# A nanobody against a helical face of NADH dehydrogenase subunit B7

The binder covers a mostly helical surface, where leucines and tyrosines lie among charged side chains and neighbouring loops. This surface belongs to NADH dehydrogenase [ubiquinone] 1 beta subcomplex subunit 7 from Dictyostelium discoideum.

Target sequence: MTGHAPESTFNADGSRKMIATQQQCEDKNLPLSFRDYCAHLLIPLNDCRVSTYYAPWKCMDEKHAYEGCQYDEYLYRKIKKSEQDEAERIKREVVIEKENPKDRPYEEIKLS

Starting nanobody (VHH): QVQLVESGGGLVQPGGSLRLSCAASGFTFDEYTMNWVRQPPGKGLEWVSAISDTGKFPYYADSVEGRFTIIRDNDKKMVYLQMTSLKTEDTAVYYCARVYFFSFPFDADGLDPEGQGTQVTVSS

Predicted complex (target, then binder):
């Protein structure tokens, strides 16, 4: 087991890894909106909160593990947005170059 | 009693900077994720930024990424929003709001502002 790093919620290819199974989510009556890539951390957090009568100072380790996973989801979506924006920028630049060739002699443009 | 008091708003030109403050009292501040939301003129609430209870994880809406910085001071029970490169579309009343259980992606409809907010106007 790694020291401070919980089990990765990323597959080797960088996509999000769903660790919680459908059966685990159903057994805990987890609402569908909470059955995300962090559900495996939400289940023990919820169990702890119920067993401690929702005392806000309890279950902080479980809460912070869940928050770390949620931050990973935020970062993942930001990275995917950045990749999408870069792809669109490149596509736009190609269109601009085709429509507005450099101000050079025609021969030079054709050779490039 | 829970109180959140926003301040630091004003009138600035496009490209300007402002620092908003939110003073919190009446609850265990360091157990809550703190948020900034804003209401542009004639529009609904829009989530802007959040910061985790320890301050370790800052979050930003795409529209403000790279321009705004959220910081908290748990000793003083304060949240700040440092705004730079302000645009006219940043014009809004800004509110801070608390949430115990933050789950991304954030939906501003789940937060109600508790204070009167602070007006930010970006106009040439």
């Amino acid at each position: 087991m790694t020291g401070h790093a919980p089990e990765s919620t990323f597959n080797a290819d960088g996509s999000r890894k769903m660790i919680a199974t459908q059966q685990q989510c159903e057994d805990k009556n987890l609402p569908l909106s909470f059955r995300d890539y962090c559900a495996h951390l939400l289940i023990p957090l919820n169990d702890c909160r119920v067993s401690t009568y929702y005392a806000p100072w309890k279950c902080m380790d479980e809460k912070h593990a869940y928050e770390g996973c949620q931050y990973d989801e935020y970062l993942y979506r930001k990275i995917k947005k950045s990749e999408q924006d870069e792809a669109e920028r490149i596509k736009r630049e190609v269109v601009i170059e085709k429509e507005n060739p450099k101000d050079r002699p025609y021969e030079e443009i054709k050779l490039s | 009693q829970v109180q959140l008091v926003e301040s630091g708003g004003g009138l600035v030109q496009p490209g300007g900077s402002l620092r908003l403050s939110c003073a919190a009292s009446g609850f265990t501040f360091d157990e809550y994720t703190m948020n900034w939301v804003r209401q542009p003129p004639g529009k609904g609430l829009e989530w802007v930024s959040a910061i985790s209870d320890t301050g370790k994880f800052p979050y930003y809406a795409d529209s403000v990424e790279g321009r705004f910085t959220i910081i908290r001071d748990n000793d003083k029970k304060m949240v700040y929003l440092q705004m730079t490169s302000l645009k006219t579309e940043d014009t809004a009343v800004y509110y801070c709001a608390r949430v115990y259980f933050f789950s991304f992606p954030f939906d501003a409809d789940g937060l109600d502002p508790e204070g009167q907010g602070t007006q930010v106007t970006v106009s040439s």

Every binding verdict here, like every structure, is computed rather than measured. Numbering runs sequentially along each chain and follows no antibody scheme. Each mutant is compared with the parent sequence, meaning the best design so far, and its edits are carried forward only where stated.

## The helical face around target Tyr66 and Tyr71

Is F57W+F101V predicted to bind worse than the parent sequence?

Result: Yes, it is worse. In the parent, binder Phe57 rests on target Glu67, Gly68 and Tyr71, and binder Phe101 on target Leu42, Leu45 and Tyr66. The mutant cannot be placed reliably. Valine may be too short for that hydrophobic patch, but neither edit is tested alone.

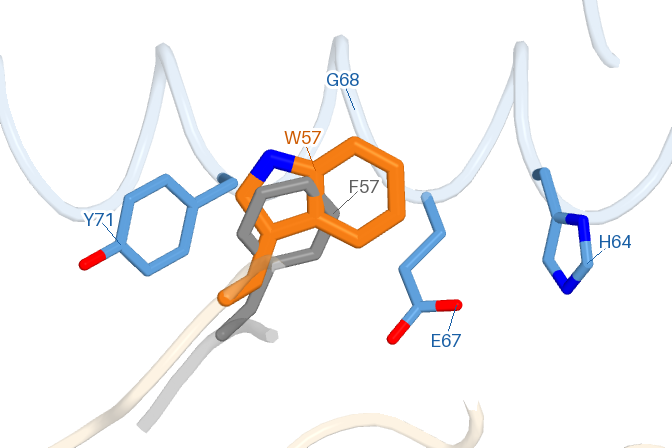
F57W beside target Glu67, Gly68 and Tyr71, with the old side chain gray, the new one orange and target residues blue. In every panel, a dashed line is a polar contact in that particular model; the text follows the consensus of the predictions, so the two can differ.

What does P58A+A108G do to predicted affinity?

Result: It leaves it about unchanged. Binder Pro58 lies against target Tyr71 and hydrogen-bonds to it through the backbone, whereas alanine only grazes it, suggesting that these contacts are dispensable. Binder position 108 makes no lasting contact either way.

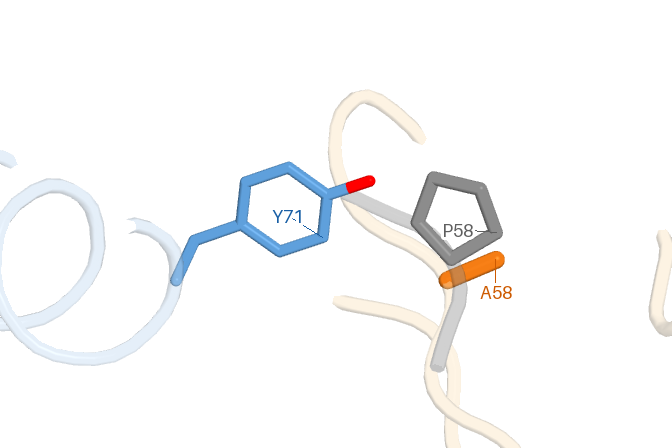
P58A beside target Tyr71.

Put simply, what happens to modelled affinity with F101Y+S103G?

Result: Very little. Binder Tyr101 keeps target Leu42 and trades packing against Leu45 and Tyr66 for a hydrogen bond to Asn46. Binder Gly103 lacks serine's hydroxyl and loses the bond to target Tyr66. Gains and losses may roughly cancel.

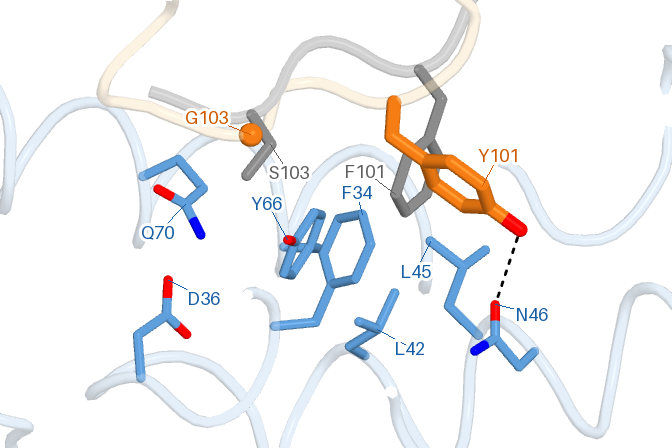
F101Y+S103G among target Leu42, Leu45, Asn46, Tyr66 and Gln70.

In predicted binding, is D53Y+F57W an improvement or a regression?

Result: Neither; it performs on par. Binder Asp53 forms a salt bridge with target Lys63 and a hydrogen bond to His64, though it sits near the like-charged Glu67. In a shifted pose, tyrosine instead lies against target Lys63, Tyr66 and Glu67 and hydrogen-bonds to the helix backbone, which may compensate. Binder Trp57 keeps phenylalanine's partners.

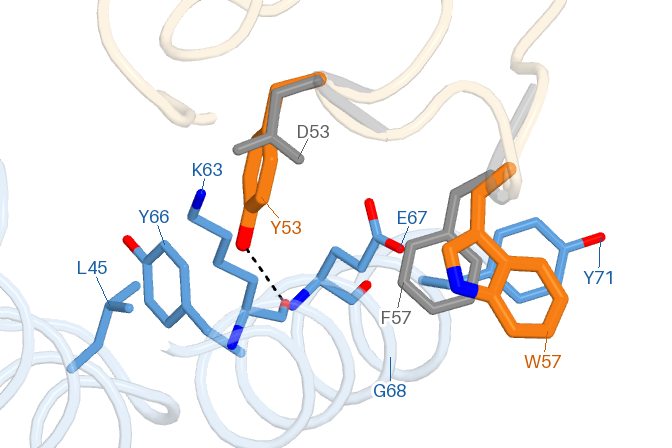
D53Y+F57W near target Lys63, Tyr66, Glu67 and Tyr71, with the old binder laid onto the new pose.

Would swapping the parent sequence for Y59V+P105D improve predicted binding?

Result: No, it is a lateral change. Binder Val59 still reaches target Tyr71 and Tyr74, so a ring seems unnecessary there. Binder Asp105 gives up proline's contact with target Arg77 and sits near Asp36, another negative charge. New contacts from binder Phe102 to target Glu67 and Gln70 may offset this.

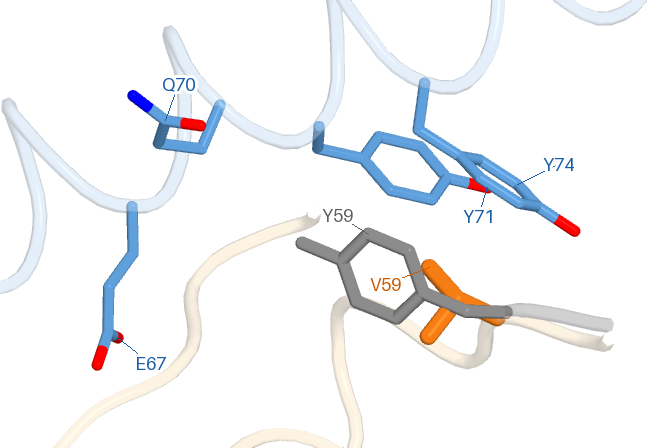
Y59V beside target Tyr71 and Tyr74.

## Charged sites from target Lys63 to Arg77

Would the D53R mutant be expected to lose grip on the target?

Result: Yes, its modelled grip loosens. No dependable pose emerges to show what replaces aspartate's bonds to target Lys63 and His64. A positive charge facing that lysine plausibly turns attraction into repulsion.

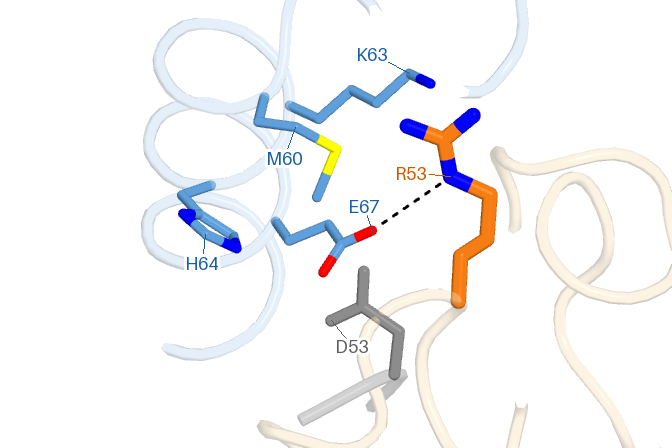
D53R near target Lys63, His64 and Glu67.

Is Y100E computed to bind worse than the parent sequence?

Result: Yes, it is worse. Binder Tyr100 nestles among target Arg49, Pro56 and Lys63, hydrogen-bonding to the proline's backbone. Glutamate might seem suited to those positive neighbours, but the mutant's placement is uncertain. The site probably needs a broad ring more than an opposite charge.

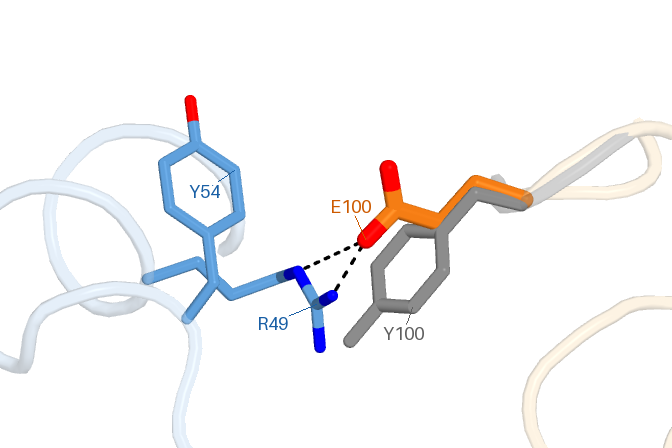
Y100E near target Arg49 and Tyr54, with the old binder laid onto the new pose.

What does S52R+F57A do to predicted affinity?

Result: It stays about level. Binder Ser52 only brushes target Glu67, while arginine forms a salt bridge with it and bonds to the backbone of target His64. Binder Ala57 keeps target Tyr71 but loses Glu67 and Gly68. One edit may be paying for the other.

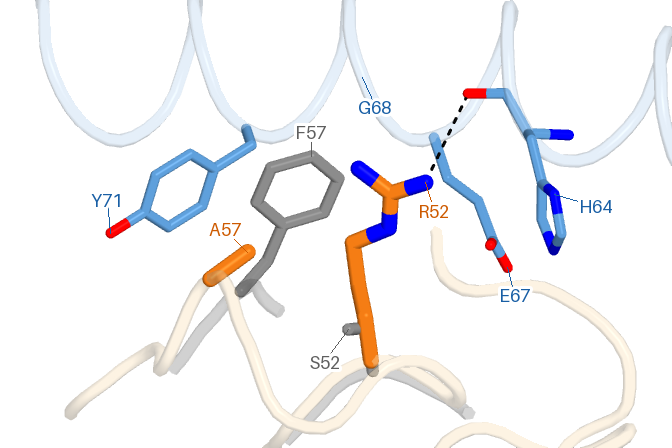
S52R+F57A beside target His64, Glu67, Gly68 and Tyr71.

In plain terms, how does P105E affect modelled affinity?

Result: It leaves it much as it is. Proline's packing against target Arg77 becomes a salt bridge, but the binder's new glutamate also lies against target Asp36. The neighbouring acid may cancel the benefit.

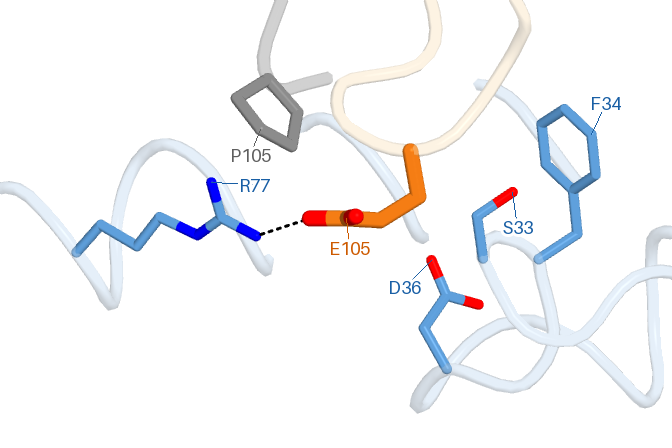
P105E near target Phe34, Asp36 and Arg77, with the old binder laid onto the new pose.

Is S52H+D53H an improvement or a regression in computed binding?

Result: A large regression. The binder loses the aspartate that pairs with target Lys63, and no trustworthy pose is found. Adjacent histidine rings may crowd the helix near target His64 and Glu67, though the blame cannot be divided between them.

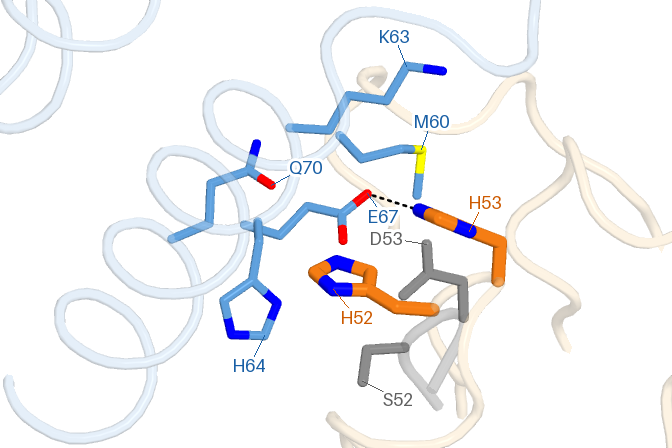
S52H+D53H near target Lys63, His64 and Glu67.

Would replacing the parent sequence with Y100P improve predicted binding?

Result: No, it is probably a setback. Binder Pro100 holds none of tyrosine's contacts with target Arg49, Pro56 and Lys63. Proline has no aromatic surface and cannot donate a backbone hydrogen bond, and either lack could matter.

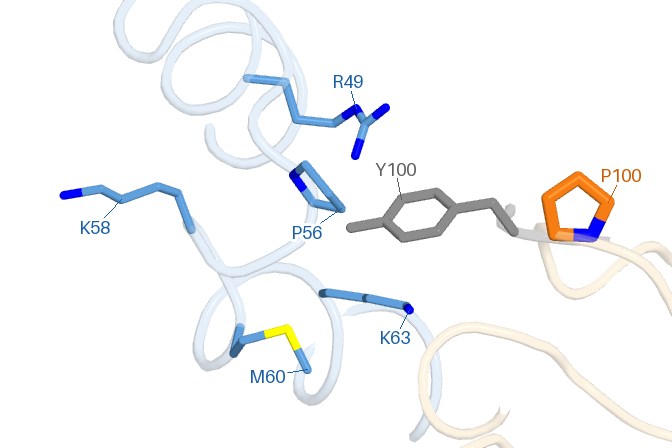
Y100P near target Arg49, Pro56 and Lys63.

## The rim by target Tyr71 and the loop around Pro56

If P58K were made, would it be expected to lose grip?

Result: No, its predicted grip tightens, and it becomes the parent sequence. The binder's new lysine only skims target Tyr71 and Tyr74, giving up proline's closer contact. Elsewhere, binder Tyr100 gains a hydrogen bond to the backbone of the target's own Lys58, and binder Phe101 reaches target Glu67. The benefit may be indirect.

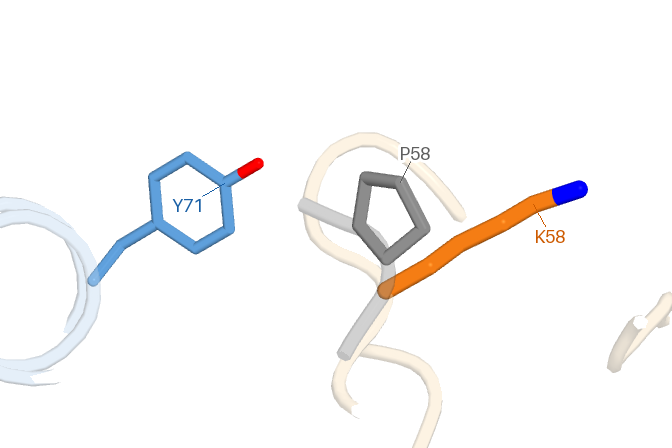
P58K beside target Tyr71.

Is S52N+Y100W predicted to bind worse than this parent sequence?

Result: No, it is slightly better, and both edits are carried forward. Binder Asn52 hydrogen-bonds to target Glu67, which serine scarcely reaches. Binder Trp100 keeps target Arg49, Pro56 and Lys63 and extends its larger ring to Leu45, although the bond to target Lys58 goes. Either edit could supply the gain.

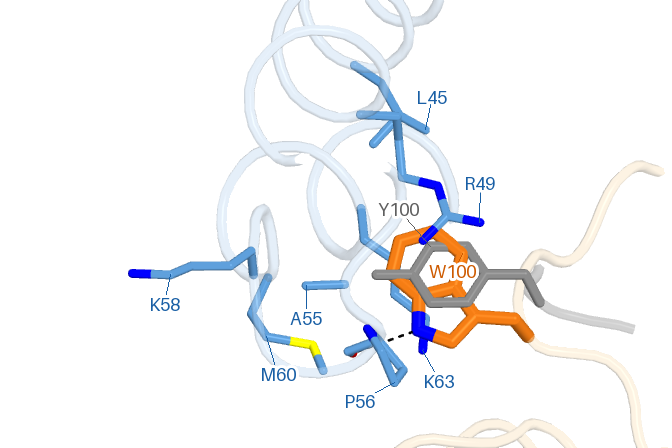
Y100W among target Leu45, Arg49, Pro56 and Lys63.

What does T54D+G110W do to computed affinity?

Result: It leaves it essentially unchanged. Binder position 54 hardly meets target His64 with either side chain, and binder position 110 has no stable partner. Both appear peripheral.

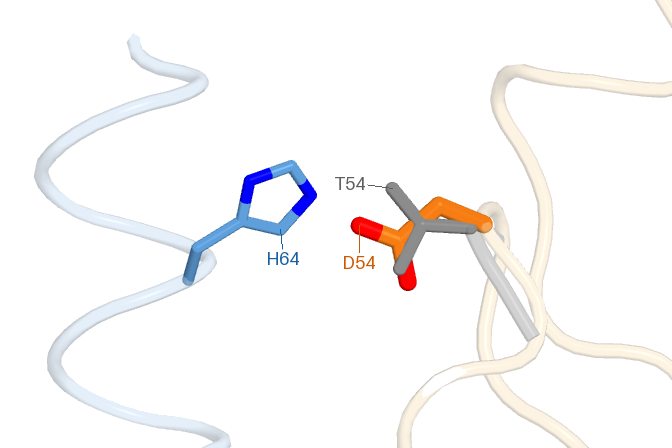
T54D beside target His64.

Quite simply, what does K58F do to predicted affinity?

Result: It leaves it about the same. Like lysine, binder Phe58 stays at the fringe of target Tyr71 and Tyr74, so the added ring finds little to stack against.

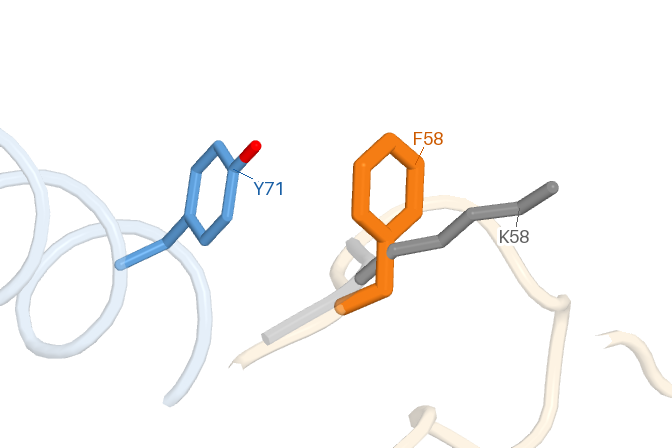
K58F beside target Tyr71.

In modelled binding, is T54D+K58P an improvement or a regression?

Result: Neither; it is on par. Binder Pro58 regains its packing against target Tyr71, while binder Asp54 remains marginal to target His64. Binder Glu65 loses its salt bridge with target Lys78. The contacts do not explain why undoing P58K costs so little here.

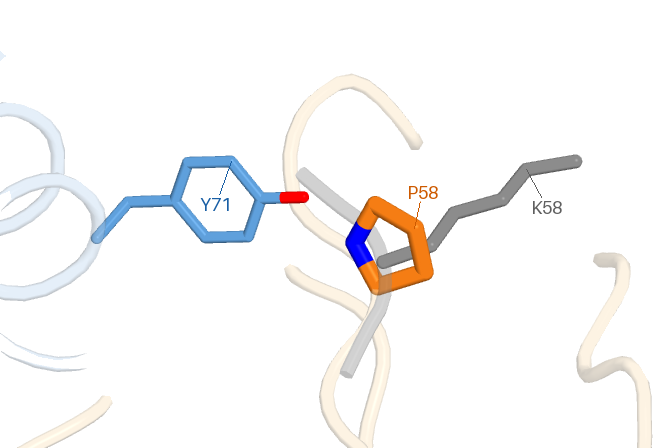
K58P beside target Tyr71.

Would exchanging the parent sequence for D30S+K58I improve predicted binding?

Result: Yes, it is an improvement, and both edits are kept. Binder position 30 has no persistent contact before or after, and binder Ile58, like lysine, only grazes target Tyr71 and Tyr74. Binder Asp62 and Pro105 gain packing against target Lys81 and Arg77, respectively. The edited residues' own contacts do not explain the gain.

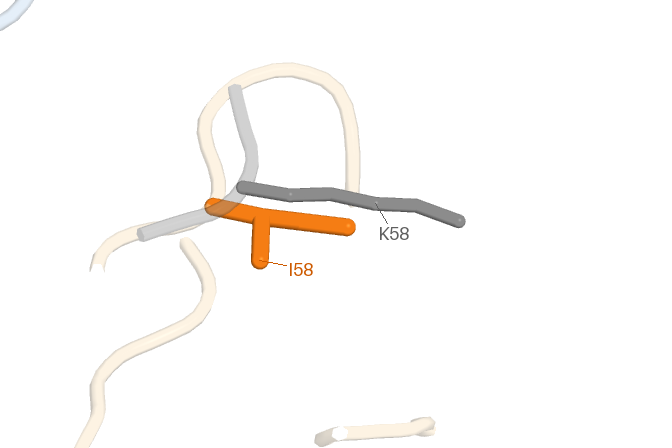
K58I, with no target residue close enough to be drawn.

Would N52S+S103D be expected to lose grip on the target?

Result: Yes, its modelled grip loosens. Binder Ser52 loses asparagine's hydrogen bond to target Glu67. Binder Asp103 keeps contact with target Tyr66 and adds Gln70, but brings a charge with no salt-bridge partner. Either change could be responsible.

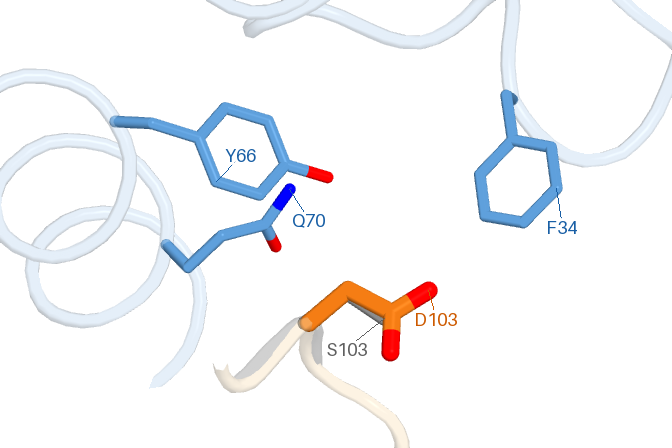
S103D near target Phe34, Tyr66 and Gln70.

Is W100Y predicted to bind worse than the parent sequence?

Result: Yes, it is worse. Binder Tyr100 adds hydrogen bonds to target Arg49 and the backbone of target Lys58, yet no longer reaches Leu45. This single edit isolates tryptophan's advantage and suggests that broad packing outweighs extra polar bonds here.

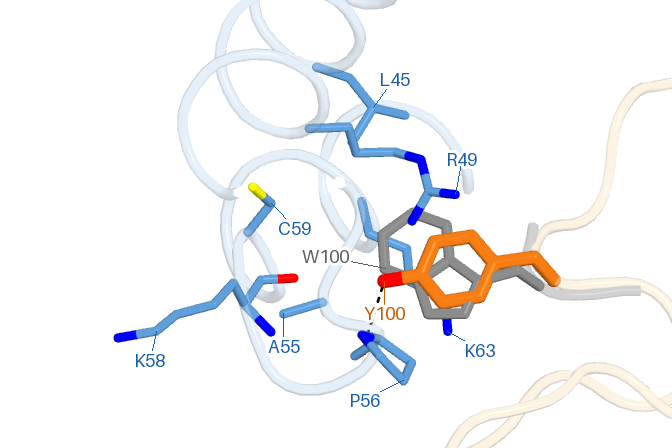
W100Y among target Leu45, Arg49, Pro56, Lys58 and Lys63.

## The whole interface

The best design carries D30S+S52N+P58I+Y100W. It is predicted to bind far better than the starting nanobody, with moderate confidence in the modelled interface.

Final sequence: QVQLVESGGGLVQPGGSLRLSCAASGFTFSEYTMNWVRQPPGKGLEWVSAINDTGKFIYYADSVEGRFTIIRDNDKKMVYLQMTSLKTEDTAVYYCARVWFFSFPFDADGLDPEGQGTQVTVSS

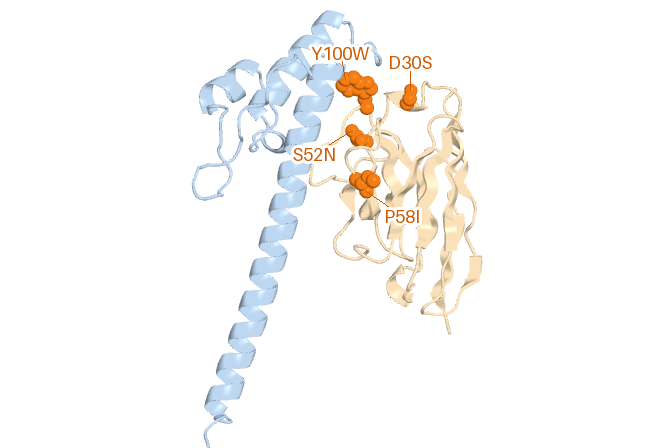
The final complex, with the target pale blue, the binder pale orange and side chains that differ from the start as orange spheres.

The predictions favor a large aromatic residue at binder position 100, best of all tryptophan, spanning target Leu45, Arg49, Pro56 and Lys63. At binder position 53 they favor aspartate paired with target Lys63, although tyrosine is tolerated alongside F57W. Next door, a polar side chain long enough to reach target Glu67, such as binder Asn52, appears useful, though it is never tested alone.

Binder Phe57, Tyr59 and Phe104 cover the helix around target Tyr71 and Tyr74, with smaller side chains tolerated at 57 and 59 in paired edits. An aromatic ring at binder position 101 suits target Leu42, and binder Asp62 and Glu65 pair with target Lys78. Binder Ser30 and Ile58 are favored together, for reasons the contacts leave open.

The predictions argue against glutamate and probably proline at binder position 100, arginine at 53, and especially histidines at both 52 and 53. They also disfavor the combinations F57W+F101V and N52S+S103D.